The target was a DtxR family transcriptional regulator from a Thermococci archaeon.

Target sequence: MPVTHRLEDYLKAIFLLTLGGRVTRVKEISEALGVSRSTVTSALRTLSEKGLVKHEHYGYVELTPRGAELARALYERNKLLHVFLREILGVNEEVAERDACSMEHHLSAETLEKIKELVVEAMRKDNRRLSDLGPGEEGKVLRIVGHPIIKKKLLGMGITPGVKIRVERVAPLGDPIEVKAGGTLLSLRKEEADCIWVDQ

Starting nanobody, numbered sequentially along the chain: QVQLQESGGGLVQPGGSLRLSCAASGSISSFDVLGWYRQDPGKGRELVALIADFGKILYAGSVKGRFTISRDNAKNTVYLEMSSLKPEDTAVYYCNAIRLRSGFGVENFWGQGTQVTVSS

All structures and binding outcomes here were predicted by computation, and none was measured.

## Trial 1: Arg101→Lys

Arg101→Lys changed a residue in the binder's CDR3 loop whose backbone hydrogen-bonded to target Arg72. Relative to the running best, then the starting design, it made the predicted interaction neither stronger nor weaker, and it was not kept. Lys101 formed the same bond, probably because a backbone contact depends little on the side chain.

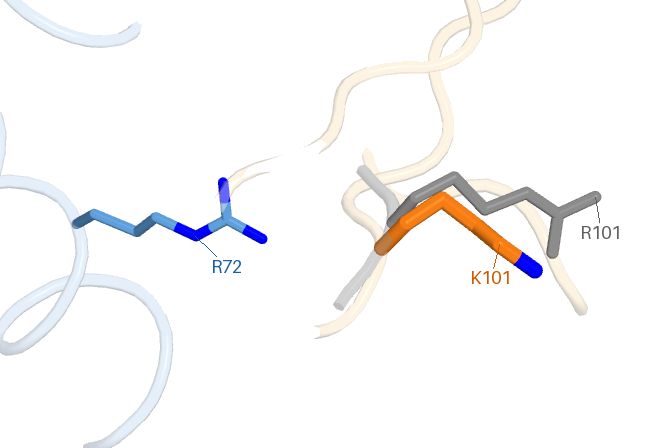
Arg101→Lys beside target Arg72, with the old side chain in gray, the new one in orange and the target in blue. Each close-up shows one of several predicted models, with close polar atoms joined by dashes; the description keeps to bonds found in a majority of the models.

## Trial 2: Leu50→Ala and Gly105→Asp

Binder Leu50, in CDR2, grazed target Leu16, while Gly105, in CDR3, brushed target Arg72. Together, Leu50→Ala and Gly105→Asp were a large loss for predicted binding and were dropped. The variant could not be placed reliably on the target. Lost hydrophobic bulk or a less flexible loop could each have been responsible.

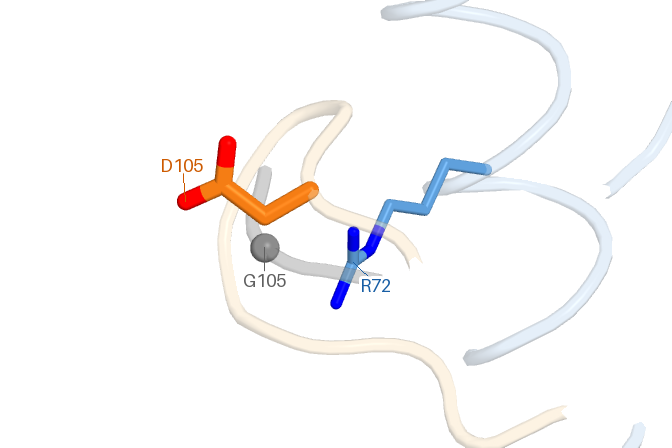
Gly105→Asp near target Arg72, with the variant overlaid on the earlier pose.

## Trial 3: Phe54→Trp and Lys56→Asn

Both mutations fell in CDR2, where Phe54 lay against target Lys79 and His82, and Lys56 just reached target Glu97. In predicted binding, Phe54→Trp with Lys56→Asn was inferior to the running best. Its contacts were too uncertain to read. The larger ring may have fitted poorly, or the positive charge near Glu97 may have been missed.

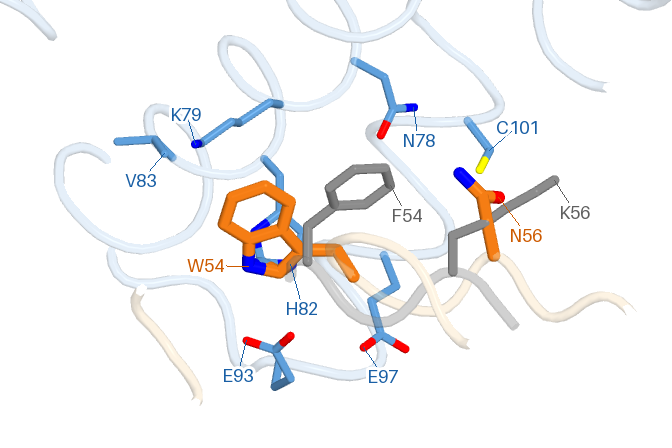
Phe54→Trp and Lys56→Asn among target residues including Lys79, His82 and Glu97.

## Trial 4: Tyr59→Phe and Leu100→Ile

Binder Tyr59, in CDR2, skimmed target Glu31, and Leu100, in CDR3, nestled against target Phe15, Arg72 and Tyr75. Predicted binding after Tyr59→Phe and Leu100→Ile was weaker, so neither was kept. No dependable arrangement emerged. Isoleucine branches closer to the backbone and may have suited that patch less well, although removal of the tyrosine hydroxyl could also have mattered.

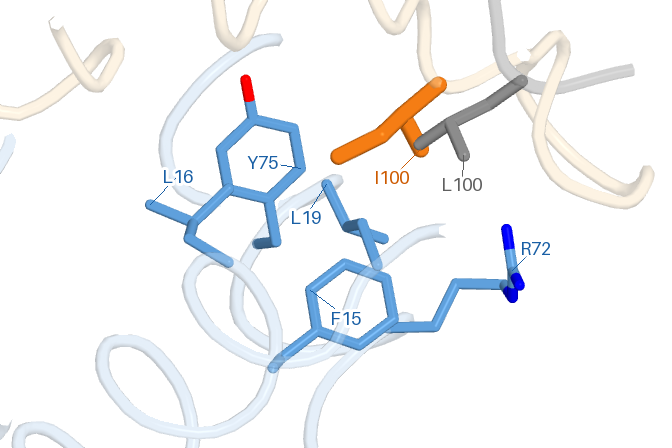
Leu100→Ile with target Phe15, Leu16, Leu19, Arg72 and Tyr75.

## Trial 5: Asp53→Gln

Binder Asp53, in CDR2, formed a salt bridge with target Lys79. When Asp53→Gln was modeled, the stability of the complex was essentially unaffected, and the running best stood.

Gln53 only brushed target Tyr75 and Lys79. Binder Asp32 switched from its backbone to its side chain to hydrogen-bond with Tyr75, and binder Gly61 lost a backbone bond to target Glu31. The bridge seemed dispensable, perhaps because Asp32 also paired with Lys79.

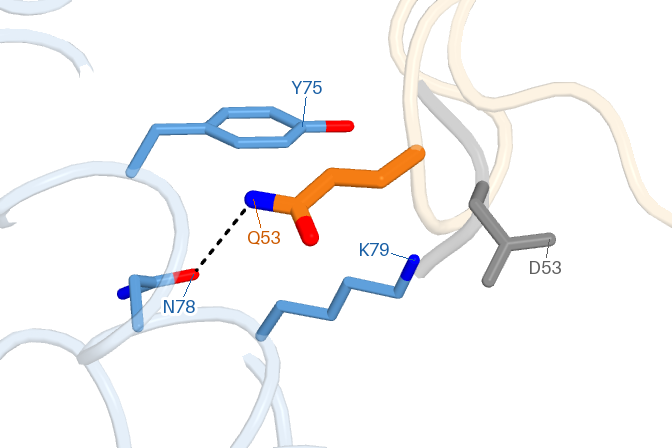
Asp53→Gln with target Tyr75, Asn78 and Lys79.

## Trial 6: Phe54→Val and Gly55→Asp

Phe54→Val removed the binder's ring from target Lys79 and His82, while Gly55→Asp altered a neighbor with no consistent target contact. Relative to the running best, the pair made the predicted interaction much weaker. The binding mode was unresolved. Valine may have been too small to replace the ring, or aspartate may have strained the CDR2 loop.

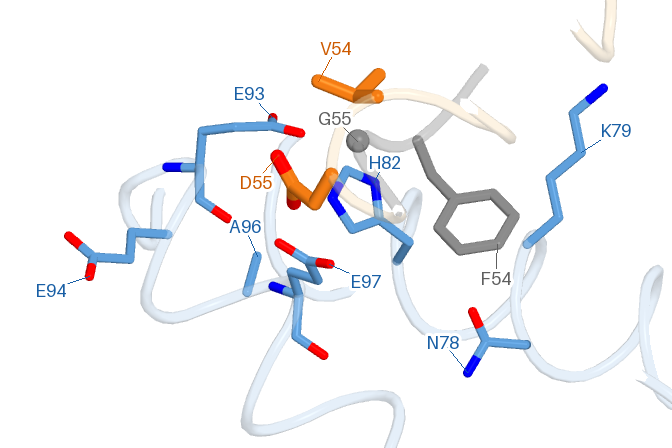
Phe54→Val and Gly55→Asp overlaid on the earlier pose, near target residues including Lys79, His82, Glu93 and Glu97.

## Trial 7: Phe104→Gly

Binder Phe104, in CDR3, rested against target Glu69. As modeled, Phe104→Gly was a gain for binding, and the variant became the running best. Gly104 gave up the Glu69 contact and hydrogen-bonded through its backbone to target Arg72. A hydrophobic ring is an indifferent partner for glutamate, and glycine's flexibility plausibly let the main chain turn toward the arginine.

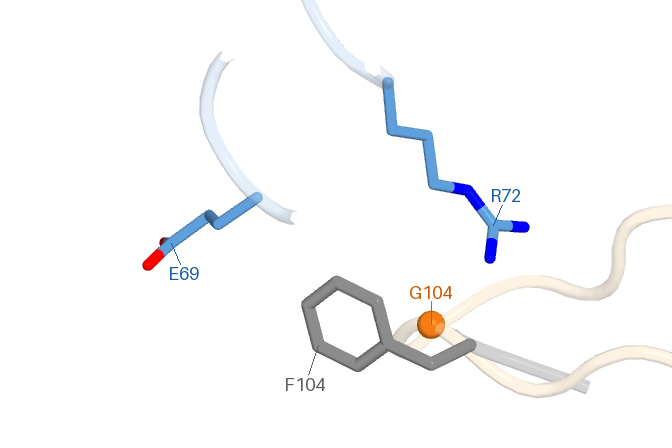
Phe104→Gly with target Glu69 and Arg72.

## Trial 8: Phe54→Gly

In the binder now carrying Gly104, Phe54 lay against target Tyr75, Lys79 and His82, and its backbone hydrogen-bonded to His82. Phe54→Gly was predicted to make the binder inferior to the running best. Gly54 made only glancing contact with target His82 and Glu93, and the binder shifted position, suggesting that the ring had helped seat CDR2 on the helix.

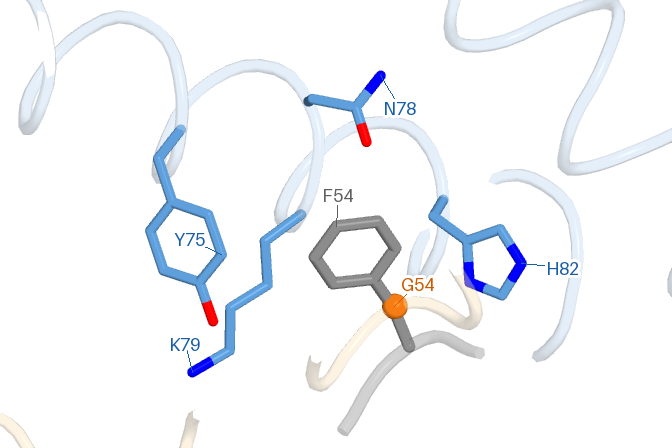
Phe54→Gly with target Tyr75, Asn78, Lys79 and His82.

## Trial 9: Asp53→Glu and Arg101→Met

Binder Asp53 paired with target Lys79, and the backbone of binder Arg101 bonded to target Arg72. Computed binding after Asp53→Glu and Arg101→Met was weaker, and both were discarded.

Met101 kept the backbone bond, but Glu53 lost the salt bridge and merely grazed target Tyr75 and Lys79. Binder Asn96 gained a hydrogen bond to target Arg22, while Phe54 lost its bond to target His82 and Leu58 its packing against target Leu16. The longer acid may have displaced CDR2, but the two mutations were not separated.

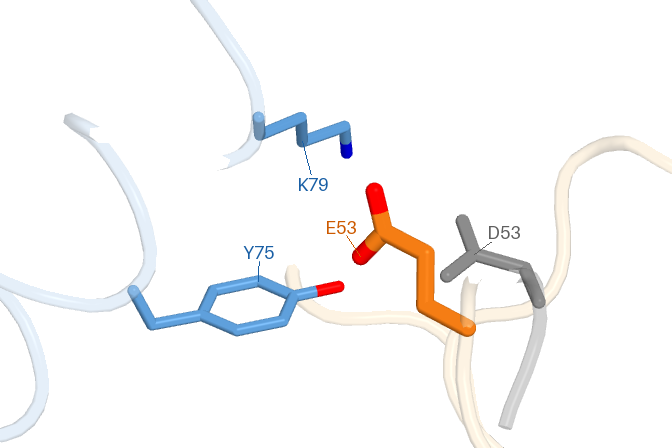
Asp53→Glu with target Tyr75 and Lys79, the old binder overlaid on the new pose.

## Trial 10: Phe54→Leu

Phe54→Leu put a branched hydrophobic side chain where the binder's ring met target Tyr75, Lys79 and His82. When it was modeled, the complex was greatly destabilized, so Phe54 stayed. The variant had no trustworthy placement. Hydrophobicity alone appeared insufficient, possibly because a flat ring lies better against these side chains.

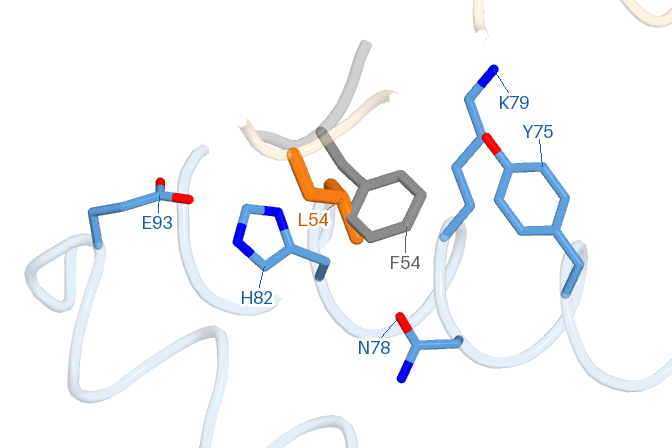
Phe54→Leu with target Tyr75, Asn78, Lys79, His82 and Glu93.

## Trial 11: Ile98→Val

Ile98→Val shortened a CDR3 residue that leaned on target Leu19. It left the predicted interaction about as strong as in the running best and was not adopted.

Val98 still reached Leu19, suggesting that either side chain sufficed. Binder Asp32 gained packing and a hydrogen bond with target Tyr75. That may have offset the loss of the Asp53 bridge to target Lys79, the Phe54 bond to target His82 and the Leu58 contact with target Leu16.

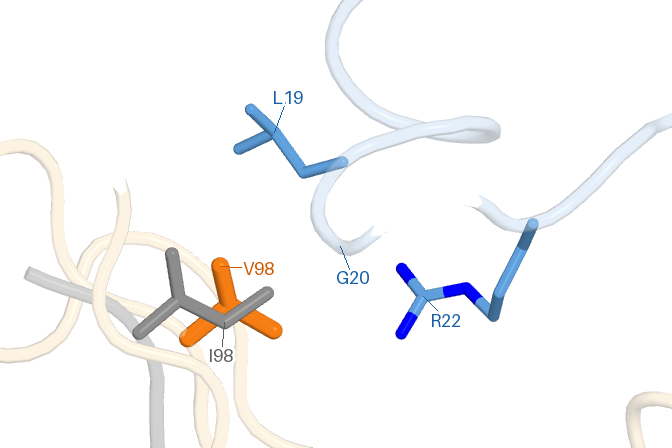
Ile98→Val with target Leu19, Gly20 and Arg22.

## Trial 12: Phe54→Asn

Phe54→Asn offered target Tyr75, Lys79 and His82 a small amide in place of the binder's ring. By prediction, it was a large loss for binding, and it was set aside. No clear binding mode remained. The missing aromatic surface was the likely cause, though the contacts did not explain why asparagine and leucine fared worse than glycine.

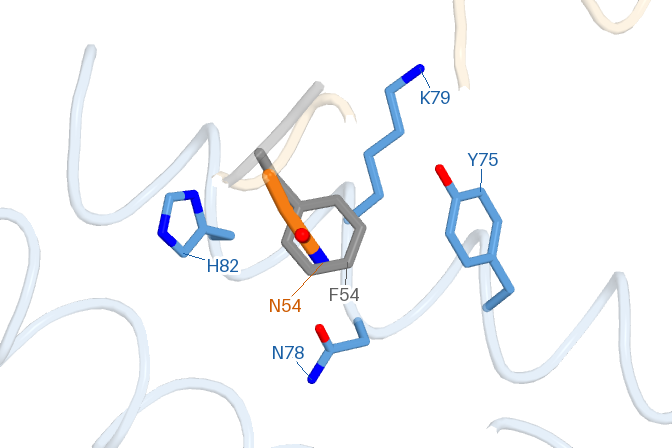
Phe54→Asn overlaid on the earlier pose, with target Tyr75, Asn78, Lys79 and His82.

## Trial 13: Leu58→Lys and Leu100→Gly

Binder Leu58 covered target Leu16, Leu17 and Ala32, while binder Leu100 sat against target Phe15, Arg72 and Tyr75. In computed binding, Leu58→Lys with Leu100→Gly was far inferior to the running best. New contacts could not be assigned. One mutation brought charge to a nonpolar patch and the other removed a packed side chain, so either could have done the damage.

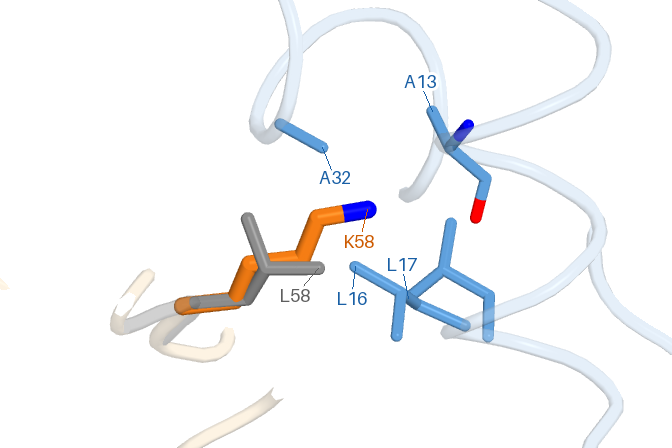
Leu58→Lys overlaid on the earlier pose, with target Ala13, Leu16, Leu17 and Ala32.

## Trial 14: Leu58→Thr

Leu58→Thr changed only the CDR2 residue facing target Leu16, Leu17 and Ala32. Predicted binding afterward was much weaker, and leucine was retained. The variant's position on the target was uncertain. Threonine, shorter and more polar, probably could not cover this hydrophobic patch, a reading also consistent with the lysine variant.

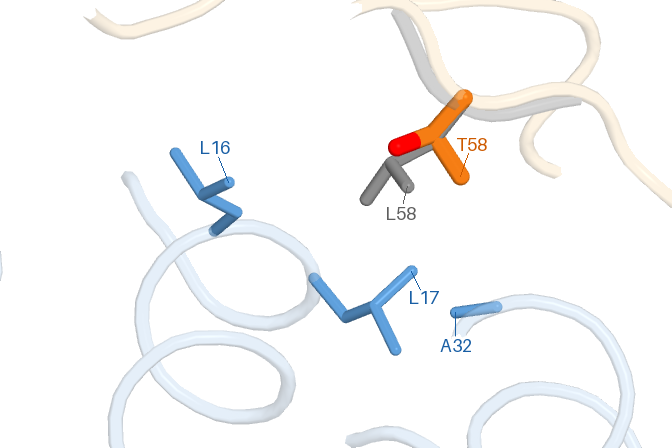
Leu58→Thr overlaid on the earlier pose, with target Leu16, Leu17 and Ala32.

## Trial 15: Phe31→Ile and Phe54→Tyr

Phe31→Ile altered a CDR1 residue with no persistent target contact, and Phe54→Tyr added a hydroxyl to the ring against target Tyr75, Lys79 and His82. When the pair was modeled, the complex was greatly stabilized, and both joined Gly104 in the running best.

Tyr54 kept the ring's packing but not the backbone bond to His82, and Ile31 likewise found no lasting partner. Binder Asn108 gained a hydrogen bond to the backbone of target Leu19, framework Trp110 settled against target Gly20, and framework Tyr37 let go of target Arg22. These distant changes hinted at a reseating of the binder, which could not be credited to either mutation alone.

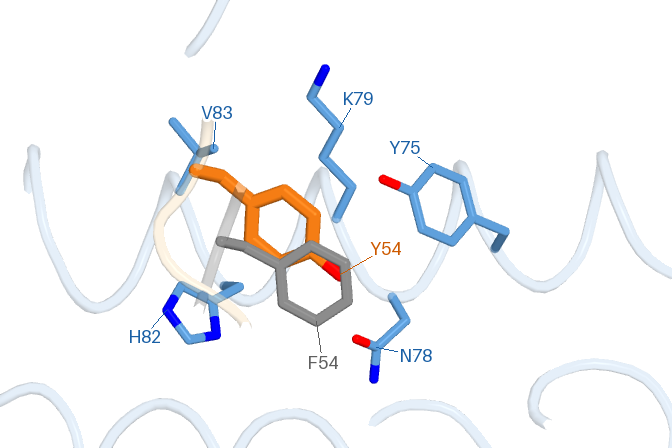
Phe54→Tyr with target Tyr75, Asn78, Lys79, His82 and Val83.

## Trial 16: Ser102→Gly

Binder Ser102, in CDR3, made only slight contact with target Arg72. Relative to the running best, Ser102→Gly made the predicted interaction neither stronger nor weaker, and it was not carried forward. Gly102 touched Arg72 just as lightly, so the serine side chain probably contributed little.

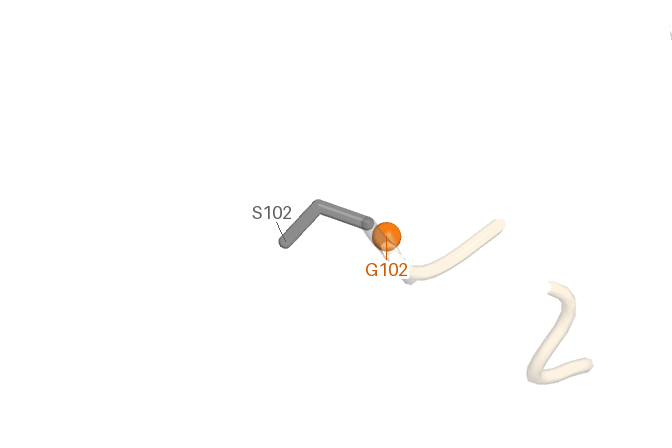
Ser102→Gly, with no target residue near enough to be drawn.

## Trial 17: Tyr54→Gln and Lys56→Asn

Binder Tyr54 lay against target Tyr75, Lys79 and His82, and binder Lys56 by now rested on target Leu16 and formed a salt bridge with target Glu97. As computed, Tyr54→Gln with Lys56→Asn was a large loss for binding and was rejected.

Gln54 contacted target Tyr75, Asn78 and His82, hydrogen-bonding to Asn78, while Asn56 only skimmed target Lys12 and Asn78. Binder Tyr37 returned to target Arg22, but the Asp53 bridge to target Lys79 disappeared, as did the new contacts of binder Asn108 and Trp110. The added hydrogen bond apparently could not make up for losing both ring and charge.

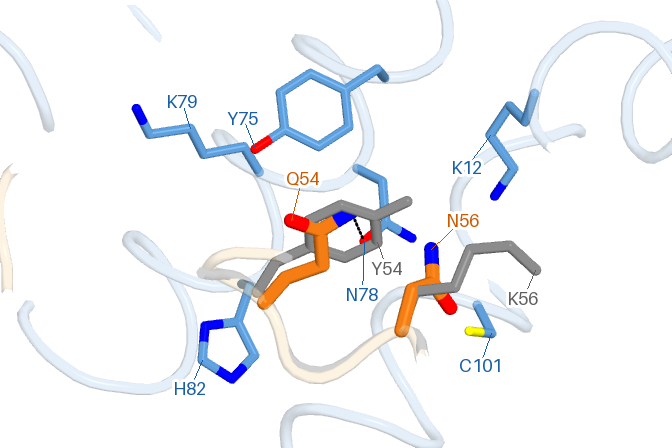
Tyr54→Gln and Lys56→Asn near target residues including Lys12, Tyr75, Asn78 and His82, the old binder overlaid on the new pose.

## The overall best design

The best design carried Phe31→Ile, Phe54→Tyr and Phe104→Gly. It was predicted to bind far better than the starting nanobody, with moderate confidence in the modeled interface.

Final sequence: QVQLQESGGGLVQPGGSLRLSCAASGSISSIDVLGWYRQDPGKGRELVALIADYGKILYAGSVKGRFTISRDNAKNTVYLEMSSLKPEDTAVYYCNAIRLRSGGGVENFWGQGTQVTVSS

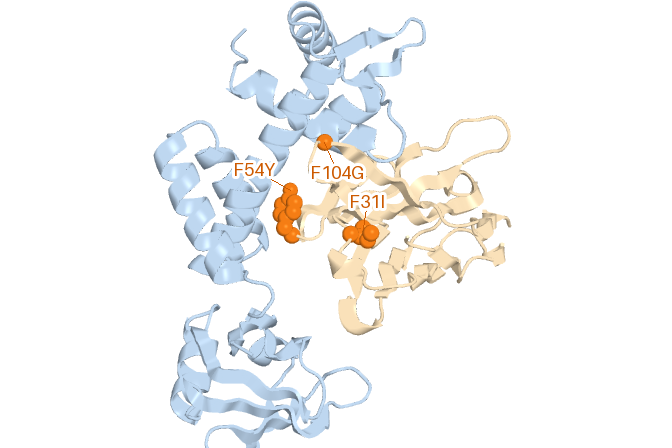
The whole final complex, with the target in pale blue, the binder in pale orange and the side chains that differ from the start as orange spheres.

## What the predictions favored

The predictions favored a single aromatic ring at binder position 54, against target Tyr75, Lys79 and His82, with tyrosine doing best in the company of Ile31. They favored leucine at 58 for the hydrophobic patch around target Leu17 and Ala32. Binder Leu100, against target Phe15, Arg72 and Tyr75, and binder Lys56, paired with target Glu97, also looked worth keeping, although neither was mutated alone.

In CDR3, target Arg72 was held through the binder's backbone at 101, 104 and 105, and glycine was preferred to phenylalanine at 104. Binder Asp32 and Asp53 supplied negative charge for target Lys79. Glutamine at 53, valine at 98, lysine at 101 and glycine at 102 were each tolerated without predicted benefit.

The changes to avoid were non-aromatic residues at 54 and a short polar residue at 58. On the weaker evidence of paired mutations, the predictions also discouraged tryptophan at 54, charge at 58, glutamate at 53, and aspartate in place of the glycines at 55 and 105.